# Reading a nanobody interface, substitution by substitution

The target is a glyoxalase-like domain from Pseudomonadota: MAEVKDVLLKAVPILASTDIARTIDFYRSLGFKGHYFEDFSYGMAGWGEVELHFWKCEDKRIAESTSCYIRVSDINVLREALVQVLPELPEVKRTAWGTAELYILDPDGNLLKFGESLDDEEHHD

The starting nanobody, numbered sequentially along its chain: EVQLVESGGGLVQAGESLRLSCAASGSLRSAFLIGWYRQPPGKQREGVAAILRPGGIQYAESVKGRFAISKANAKNTVYLQMNSLRPEDTAVYYCKVHFKGGGYWGQGTQVTVSS

Folding the sequences together gives this model.
């Protein structure tokens, strides 16, 4: 029996894409496991517990105004992998509120914000 | 592992209707896609209708307004209601279910529409 506090399991963002195959290829290049259903204009990309879906949308303004925050356990390991595909990826940004972050735009302008909490590390100089 | 068995195919006249069924041997609750494909004579298999989760119901343009997909979760069964059938709808119709780990296909059921 699920208790009320435990009924929500996870969120699955559904992001806009003008070209599902191109979008899935991009996420695969970053390291996601991707699949698309060509005949139904729909795709999915997974990495561990993170799951993103994509729907076909001709209005580019939807993706360009959309962001998704993804918590990560080790932002430097992630950057090392991503820079192999995105050589112009900026250095990890350390925020004033205690996170280490990277930002990636997908081909349609969806903004991925990857963030690692630094709260435990604030005591270590 | 899920086994899929289609039924309800047959020979009909143009303008008539058929309802296809796909019985699954297990739960479809976690499926990302539950749908129907078809393979016309001498052509590649093509998508017809699907329930995408959470993406919604999608149809091929050639069948929109004529076909309707539905499911009965309690029976682990997927349906395709095919109305106003045309000779070009003649094909082997396949049920497909796609889970996170991969997809499964039925063995197909023949639909033949004569003019």
């Amino acid at each position: 029996m699920a208790e009320v506090k435990d009924v929500l399991l996870k969120a699955v963002p559904i992001l806009a894409s003008t070209d599902i195959a191109r979008t899935i290829d991009f996420y695969r290049s970053l390291g996601f496991k991707g699949h698309y259903f060509e005949d139904f204009s729909y795709g999915m990309a997974g990495w561990g517990e993170v799951e993103l879906h994509f729907w076909k949308c001709e209005d580019k303004r939807i993706a360009e105004s959309t962001s998704c925050y993804i918590r990560v356990s080790d932002i430097n390991v992630l950057r090392e992998a991503l820079v192999q595909v995105l050589p112009e990826l900026p250095e990890v940004k350390r925020t004033a509120w205690g996170t280490a972050e990277l930002y990636i735009l997908d081909p349609d302008g969806n903004l991925l914000k990857f963030g690692e909490s630094l709260d435990d590390e604030e005591h270590h100089d | 592992e899920v086994q899929l068995v289609e039924s309800g195919g047959g020979l009909v006249q143009a303008g008539e209707s058929l309802r296809l069924s796909c019985a699954a041997s297990g739960s479809l609750r976690s499926a990302f896609l539950i749908g129907w494909y078809r393979q016309p004579p001498g052509k590649q298999r093509e998508g017809v209708a699907a329930i995408l989760r959470p993406g919604g119901i999608q149809y091929a343009e050639s069948v929109k307004g004529r076909f309707a997909i539905s499911k009965a979760n309690a029976k682990n069964t997927v349906y395709l209601q095919m109305n106003s059938l045309r000779p070009e709808d003649t094909a082997v119709y396949y049920c497909k279910v796609h889970f996170k780990g991969g997809g499964y296909w039925g063995q197909g059921t023949q639909v033949t529409v004569s003019s």

All structures and binding effects here are predictions from computer models, not measurements.

## CDR loops and the target's aromatic residues

Does F32L+L52D+P54V reduce binding to the target? Yes, predicted binding falls. In the starting nanobody, our first working design, Phe32 rests against the target's Met44 and Glu51, Leu52 against its Tyr42, and Pro54 against its Ile14 and His53. The candidate has no reliable pose, but a charged aspartate plausibly suits Tyr42's ring less well than leucine does.

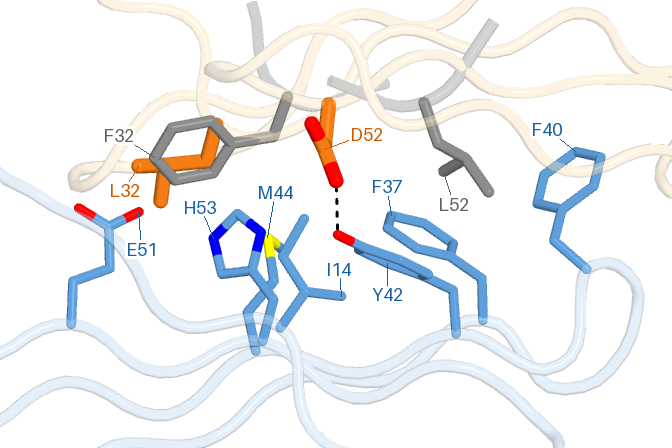
L52D and F32L near target Tyr42, Met44 and Glu51, with old side chains gray, new ones orange and target residues blue. The close-ups each come from a single predicted structure, whose polar contacts are dashed; some don't hold up in repeat predictions, and the text doesn't count them.

Is A50S+K100Q a favourable change? No, it is predicted to be strongly unfavourable. Binder Ala50 touches target Phe40, while binder Lys100 sits near the like charge of target Lys10. Removing that repulsion sounds helpful, though serine adds polarity beside a ring. The candidate cannot be placed confidently, so the cause stays open.

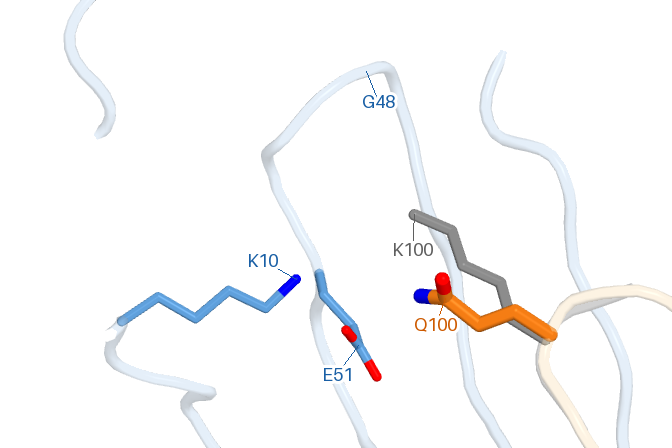
K100Q, laid onto the working design's pose, with target Lys10 and Glu51.

Could L33I+L52Q+P54I weaken the interaction? Yes, it likely weakens it greatly. Binder Leu33 lies against target Phe37 and Phe40. Isoleucine changes its shape, glutamine makes the binder's contact with Tyr42 polar, and Pro54's rigid ring is lost. No dependable pose shows which matters.

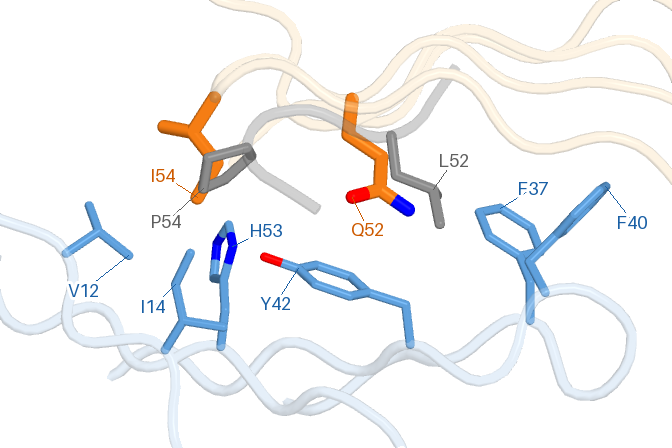
P54I and L52Q with target Ile14, Tyr42 and His53.

Is L33D+R53Y better, worse or a tie? Far worse, by prediction. Binder Arg53 only grazes target Tyr42 and His53, whereas Leu33 covers two target phenylalanines. The new pose is uncertain, but burying aspartate against those rings is the likelier problem.

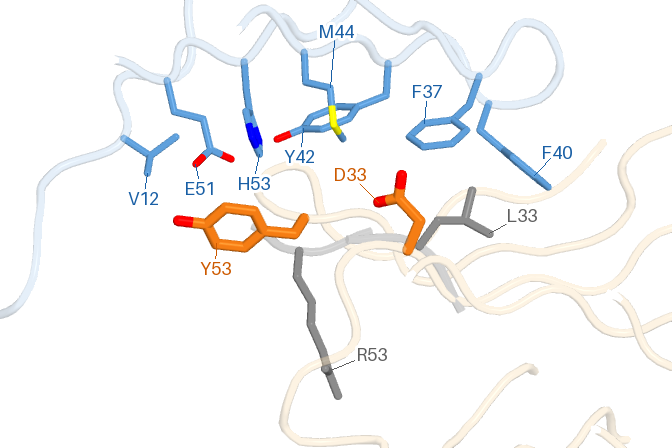
R53Y and L33D, laid onto the working design's pose, with target Phe37, Phe40, Tyr42 and His53.

Does L33T+G55H+H98Q reduce binding? Yes, the models expect a drop. Besides shrinking Leu33, the candidate replaces binder Gly55, whose backbone hydrogen-bonds to target Tyr42, and binder His98, which leans on target His35 and Phe37. Three contacts are altered at once, and no clear pose separates their effects.

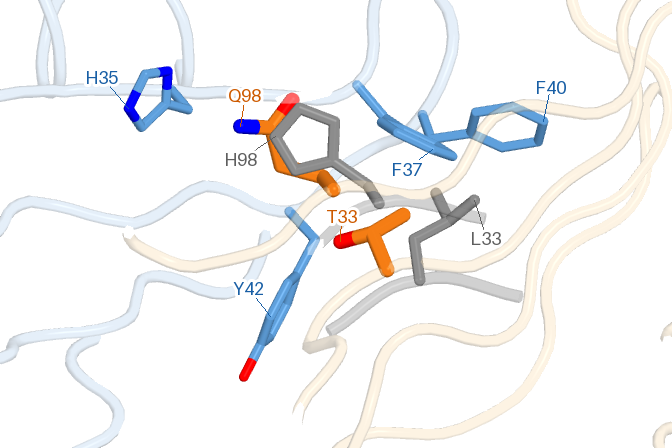
H98Q and L33T with target His35, Phe37 and Phe40.

Would L52M+Q58M+K100T favour binding? No, the prediction is unfavourable. Methionines seem reasonable where binder Leu52 meets target Tyr42 and binder Gln58 meets target Phe40, and threonine removes a positive charge near target Lys10. The pose is unresolved, and the old contacts do not explain the loss.

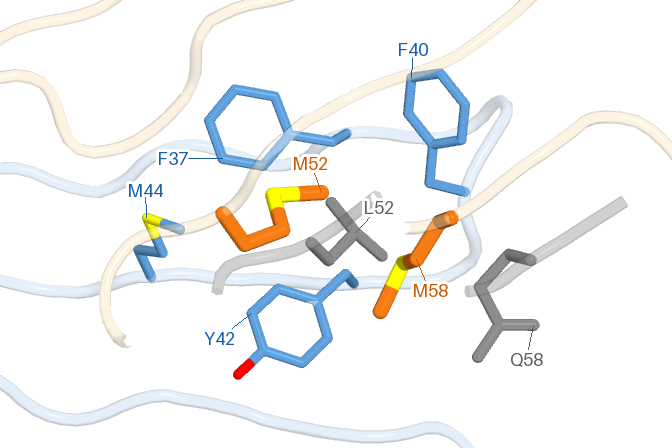
L52M and Q58M with target Phe40 and Tyr42.

Could F32Y+L52Y+Q58W weaken the interaction? Yes, a large loss is expected. All three binder side chains grow, at sites facing target Met44, Tyr42 and Phe40 respectively. Crowding is a plausible cause, though no trustworthy pose confirms it.

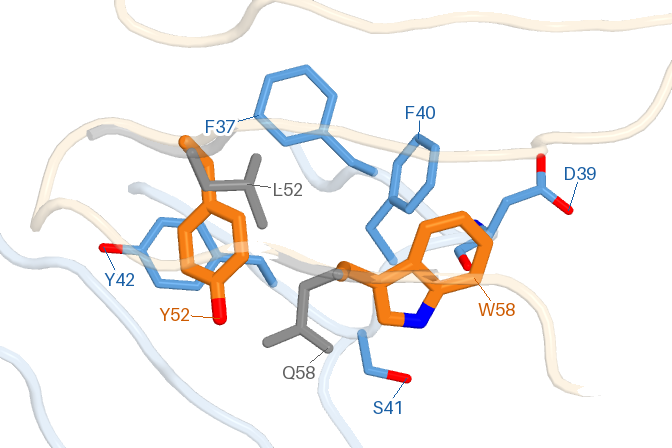
L52Y and Q58W, laid onto the working design's pose, with target Phe40 and Tyr42.

How does A50V+R53G compare: better, worse or a tie? It is a predicted tie. Binder Val50 touches target Phe40 as alanine did, and Gly53 gives up only a glancing contact. Binder Lys100 gains a backbone hydrogen bond to target His35, but binder Leu33 and Tyr37 lose Phe40. These shifts may cancel, and the starting sequence remains the working design.

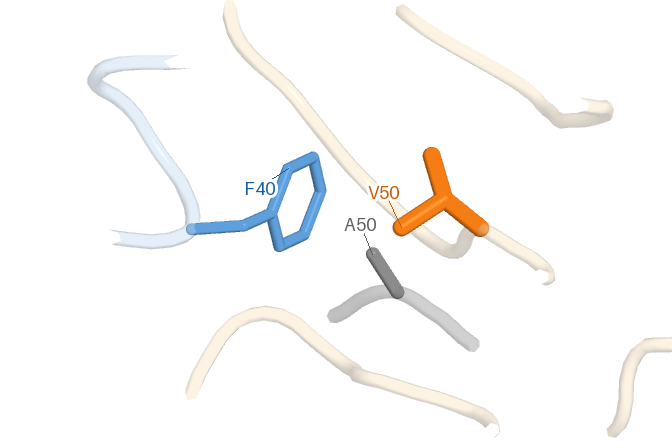
A50V beside target Phe40.

Does F32L+R53S reduce binding? No, predicted binding increases. Binder Leu32 keeps target Met44 and trades Glu51 for His35, while Ser53, like the arginine, barely reaches the target. Binder Tyr37 gains contact with target Asp39, and binder Pro54 with target Val12. The smaller side chains may let the nanobody settle more snugly. Both substitutions enter the working design.

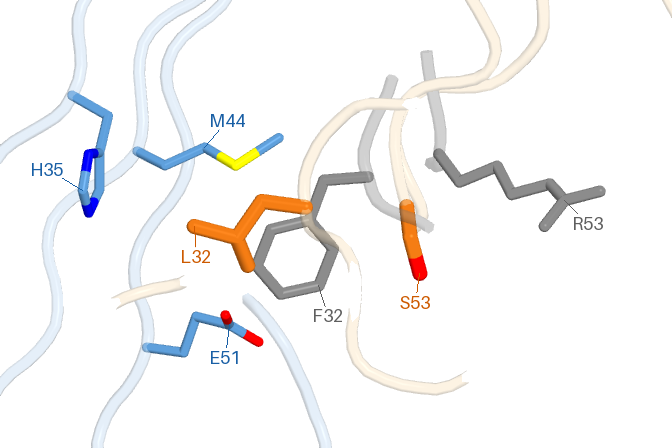
F32L and R53S with target His35, Met44 and Glu51.

## CDR1, CDR3 and the strand carrying target Lys33 and His35

Is L32G+L33D+F99P favourable? No, it is strongly unfavourable in the models. Glycine removes the binder side chain lying on target His35 and Met44, aspartate again puts charge where leucine met Phe37 and Phe40, and proline constrains CDR3 where binder Phe99 brushed His35. With no reliable pose, each remains a suspect.

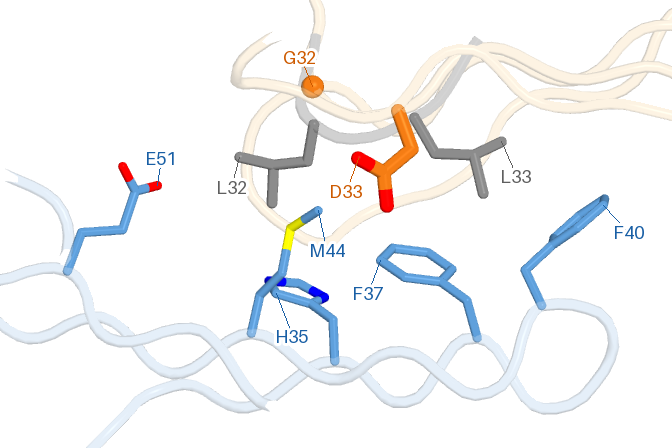
L33D and L32G, laid onto the working design's pose, with target His35, Phe37, Phe40 and Met44.

Could L33N+K100R weaken the interaction? Yes, probably by a wide margin. Asparagine puts a polar group against the target's phenylalanines, and arginine preserves the positive charge near target Lys10. Both look like poor matches, although the candidate's placement is uncertain.

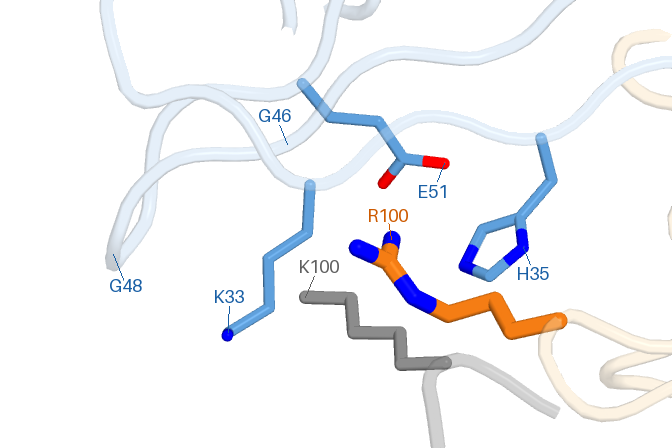
K100R with target Lys33, His35 and Glu51.

Is L33M+G56V+K100D better, worse or a tie? Better, according to the prediction. In place of a lysine near a like charge, binder Asp100 lies against target Lys33, forms a salt bridge and a backbone hydrogen bond with it, and hydrogen-bonds to target His35. Binder Met33 keeps Phe37 but not Phe40, and Val56 reaches target Tyr42, where glycine had no steady contact.

Binder Ser53 also gains a backbone hydrogen bond to target His53, while Pro54 loses Val12. The charge reversal looks important, but it is not isolated. All three substitutions are carried forward.

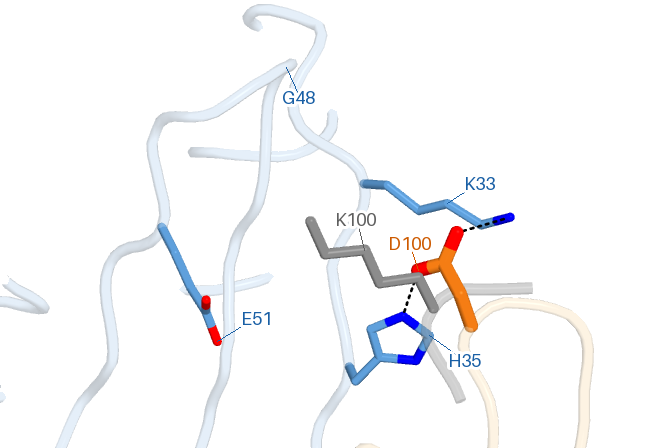
K100D with target Lys33 and His35.

Does Q58D+D100H reduce binding? Yes, predicted binding falls sharply. Binder His100 loses all of aspartate's links to target Lys33 and only skims His35. Binder Asp58 still touches target Phe40, but the backbone hydrogen bond from framework Gly47 to target Asp39 disappears. Losing the polar network at position 100 probably accounts for much of the drop.

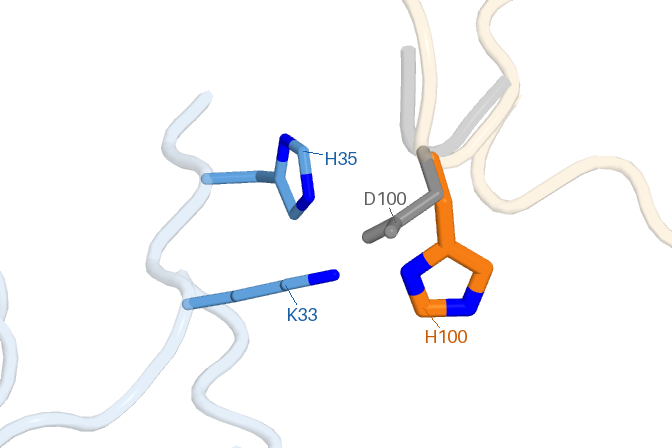
D100H with target Lys33 and His35.

Is L32I+M33V+H98G a favourable change? No, it is computed to be unfavourable. Binder Ile32 keeps target His35 and swaps Met44 for Phe37, which Val33 also touches. Gly98 loses histidine's hydrogen bond to His35 and its contact with Phe37. Binder Asp100 loses its packing and backbone bond with target Lys33, suggesting that His98 helps seat CDR3. Binder Ser53's backbone bond goes too, and a new contact between binder Gln58 and target Tyr42 evidently does not compensate.

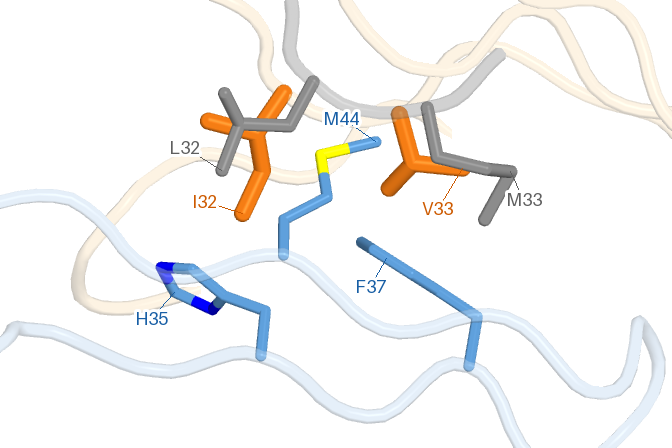
L32I and M33V with target His35, Phe37 and Met44.

## CDR2, CDR3 and their neighbours on the target

Could L52M+P54V+V56T weaken the interaction? Unlikely; it should strengthen it. Binder Leu52 by now touches target Phe37, Tyr42 and Met44, and flexible methionine keeps the latter two while exchanging Phe37 for Phe40. Binder Val54 rests on target Val12 and His53, where proline had come to merely graze His53. This packing may outweigh Thr56's lighter touch on Tyr42 and the loss of Ser53's backbone bond.

The candidate becomes the working design. L52M and P54V each appeared earlier in a losing combination, so a group's result need not apply to every member.

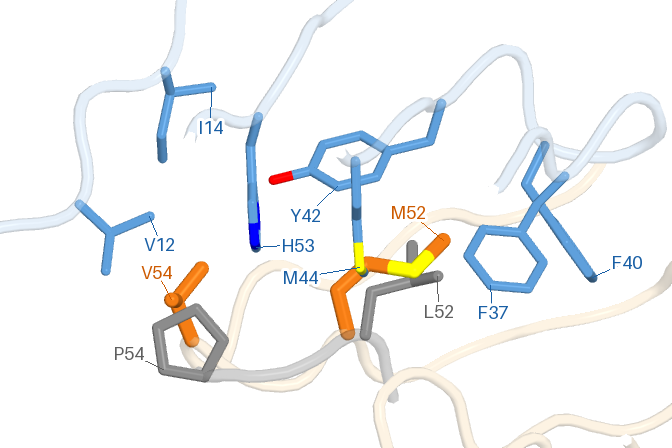
L52M and P54V with target Val12, Phe40, Tyr42, Met44 and His53.

Is A50V+D100E better, worse or a tie? The predicted result is far worse. Binder Val50 still meets target Phe40. Glu100 retains the packing and salt bridge with target Lys33, but loses the backbone bond to it and the hydrogen bond to His35. Since A50V was part of an earlier tie, glutamate's extra length is the likelier cause, though that tie came in a different background.

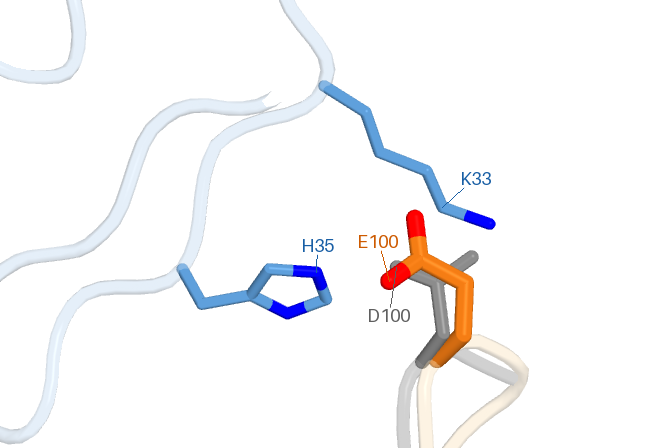
D100E with target Lys33 and His35.

Does L32E+F99N+G101S reduce binding? Yes, it is predicted to. Binder Glu32 loses leucine's contact with target His35 and hardly touches Met44. Asn99 and Ser101 give up faint contacts with target His35 and Lys33. Binder His98 now rests on His35 without a hydrogen bond, and Asp100 loses its packing and salt bridge with Lys33. Altering Asp100's neighbours may be enough to displace it.

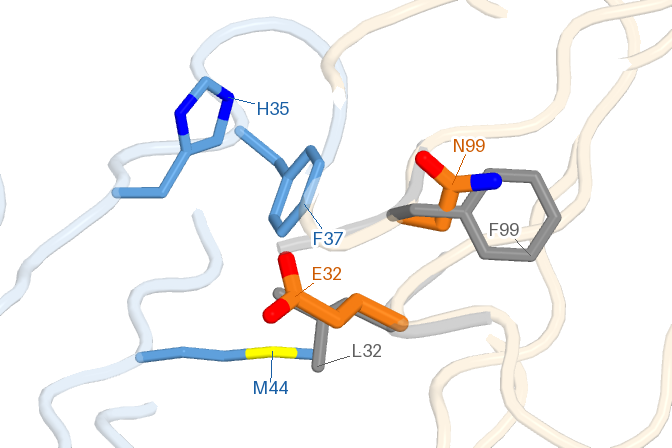
L32E and F99N with target His35, Phe37 and Met44.

## What this target wants from a binder

The best design overall carries F32L+L33M+L52M+R53S+P54V+G56T+K100D. It is predicted to bind far better than the start, with moderate confidence in its interface.

Its sequence is: EVQLVESGGGLVQAGESLRLSCAASGSLRSALMIGWYRQPPGKQREGVAAIMSVGTIQYAESVKGRFAISKANAKNTVYLQMNSLRPEDTAVYYCKVHFDGGGYWGQGTQVTVSS

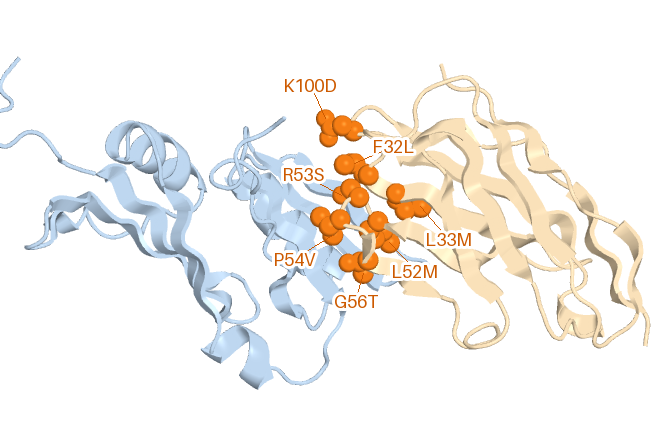
The final complex, with the target pale blue, the binder pale orange and side chains that differ from the start as orange spheres.

The predictions favour nonpolar side chains of moderate size across the target's aromatic face. Binder Leu32 covers target His35 and Met44, and Met33 covers Phe37. In CDR2, Met52 spans target Phe40, Tyr42 and Met44, while Val54 meets Val12 and His53. Binder Ala50, Gln58 and framework Tyr37 surround target Phe40, and the backbone of Gly47 bonds to target Asp39.

In CDR3, the models favour a short acidic side chain at position 100, where aspartate reaches both target Lys33 and His35. They also favour keeping binder His98, which bonds to His35 and rests on Phe37.

The changes to avoid, all seen in combinations, are polar or charged residues at binder positions 33 and 52, glycine or glutamate at 32, and bulky aromatics at 52 and 58 together. The predictions likewise argue against stripping the side chain from position 98 or replacing Asp100, even with the similarly charged glutamate.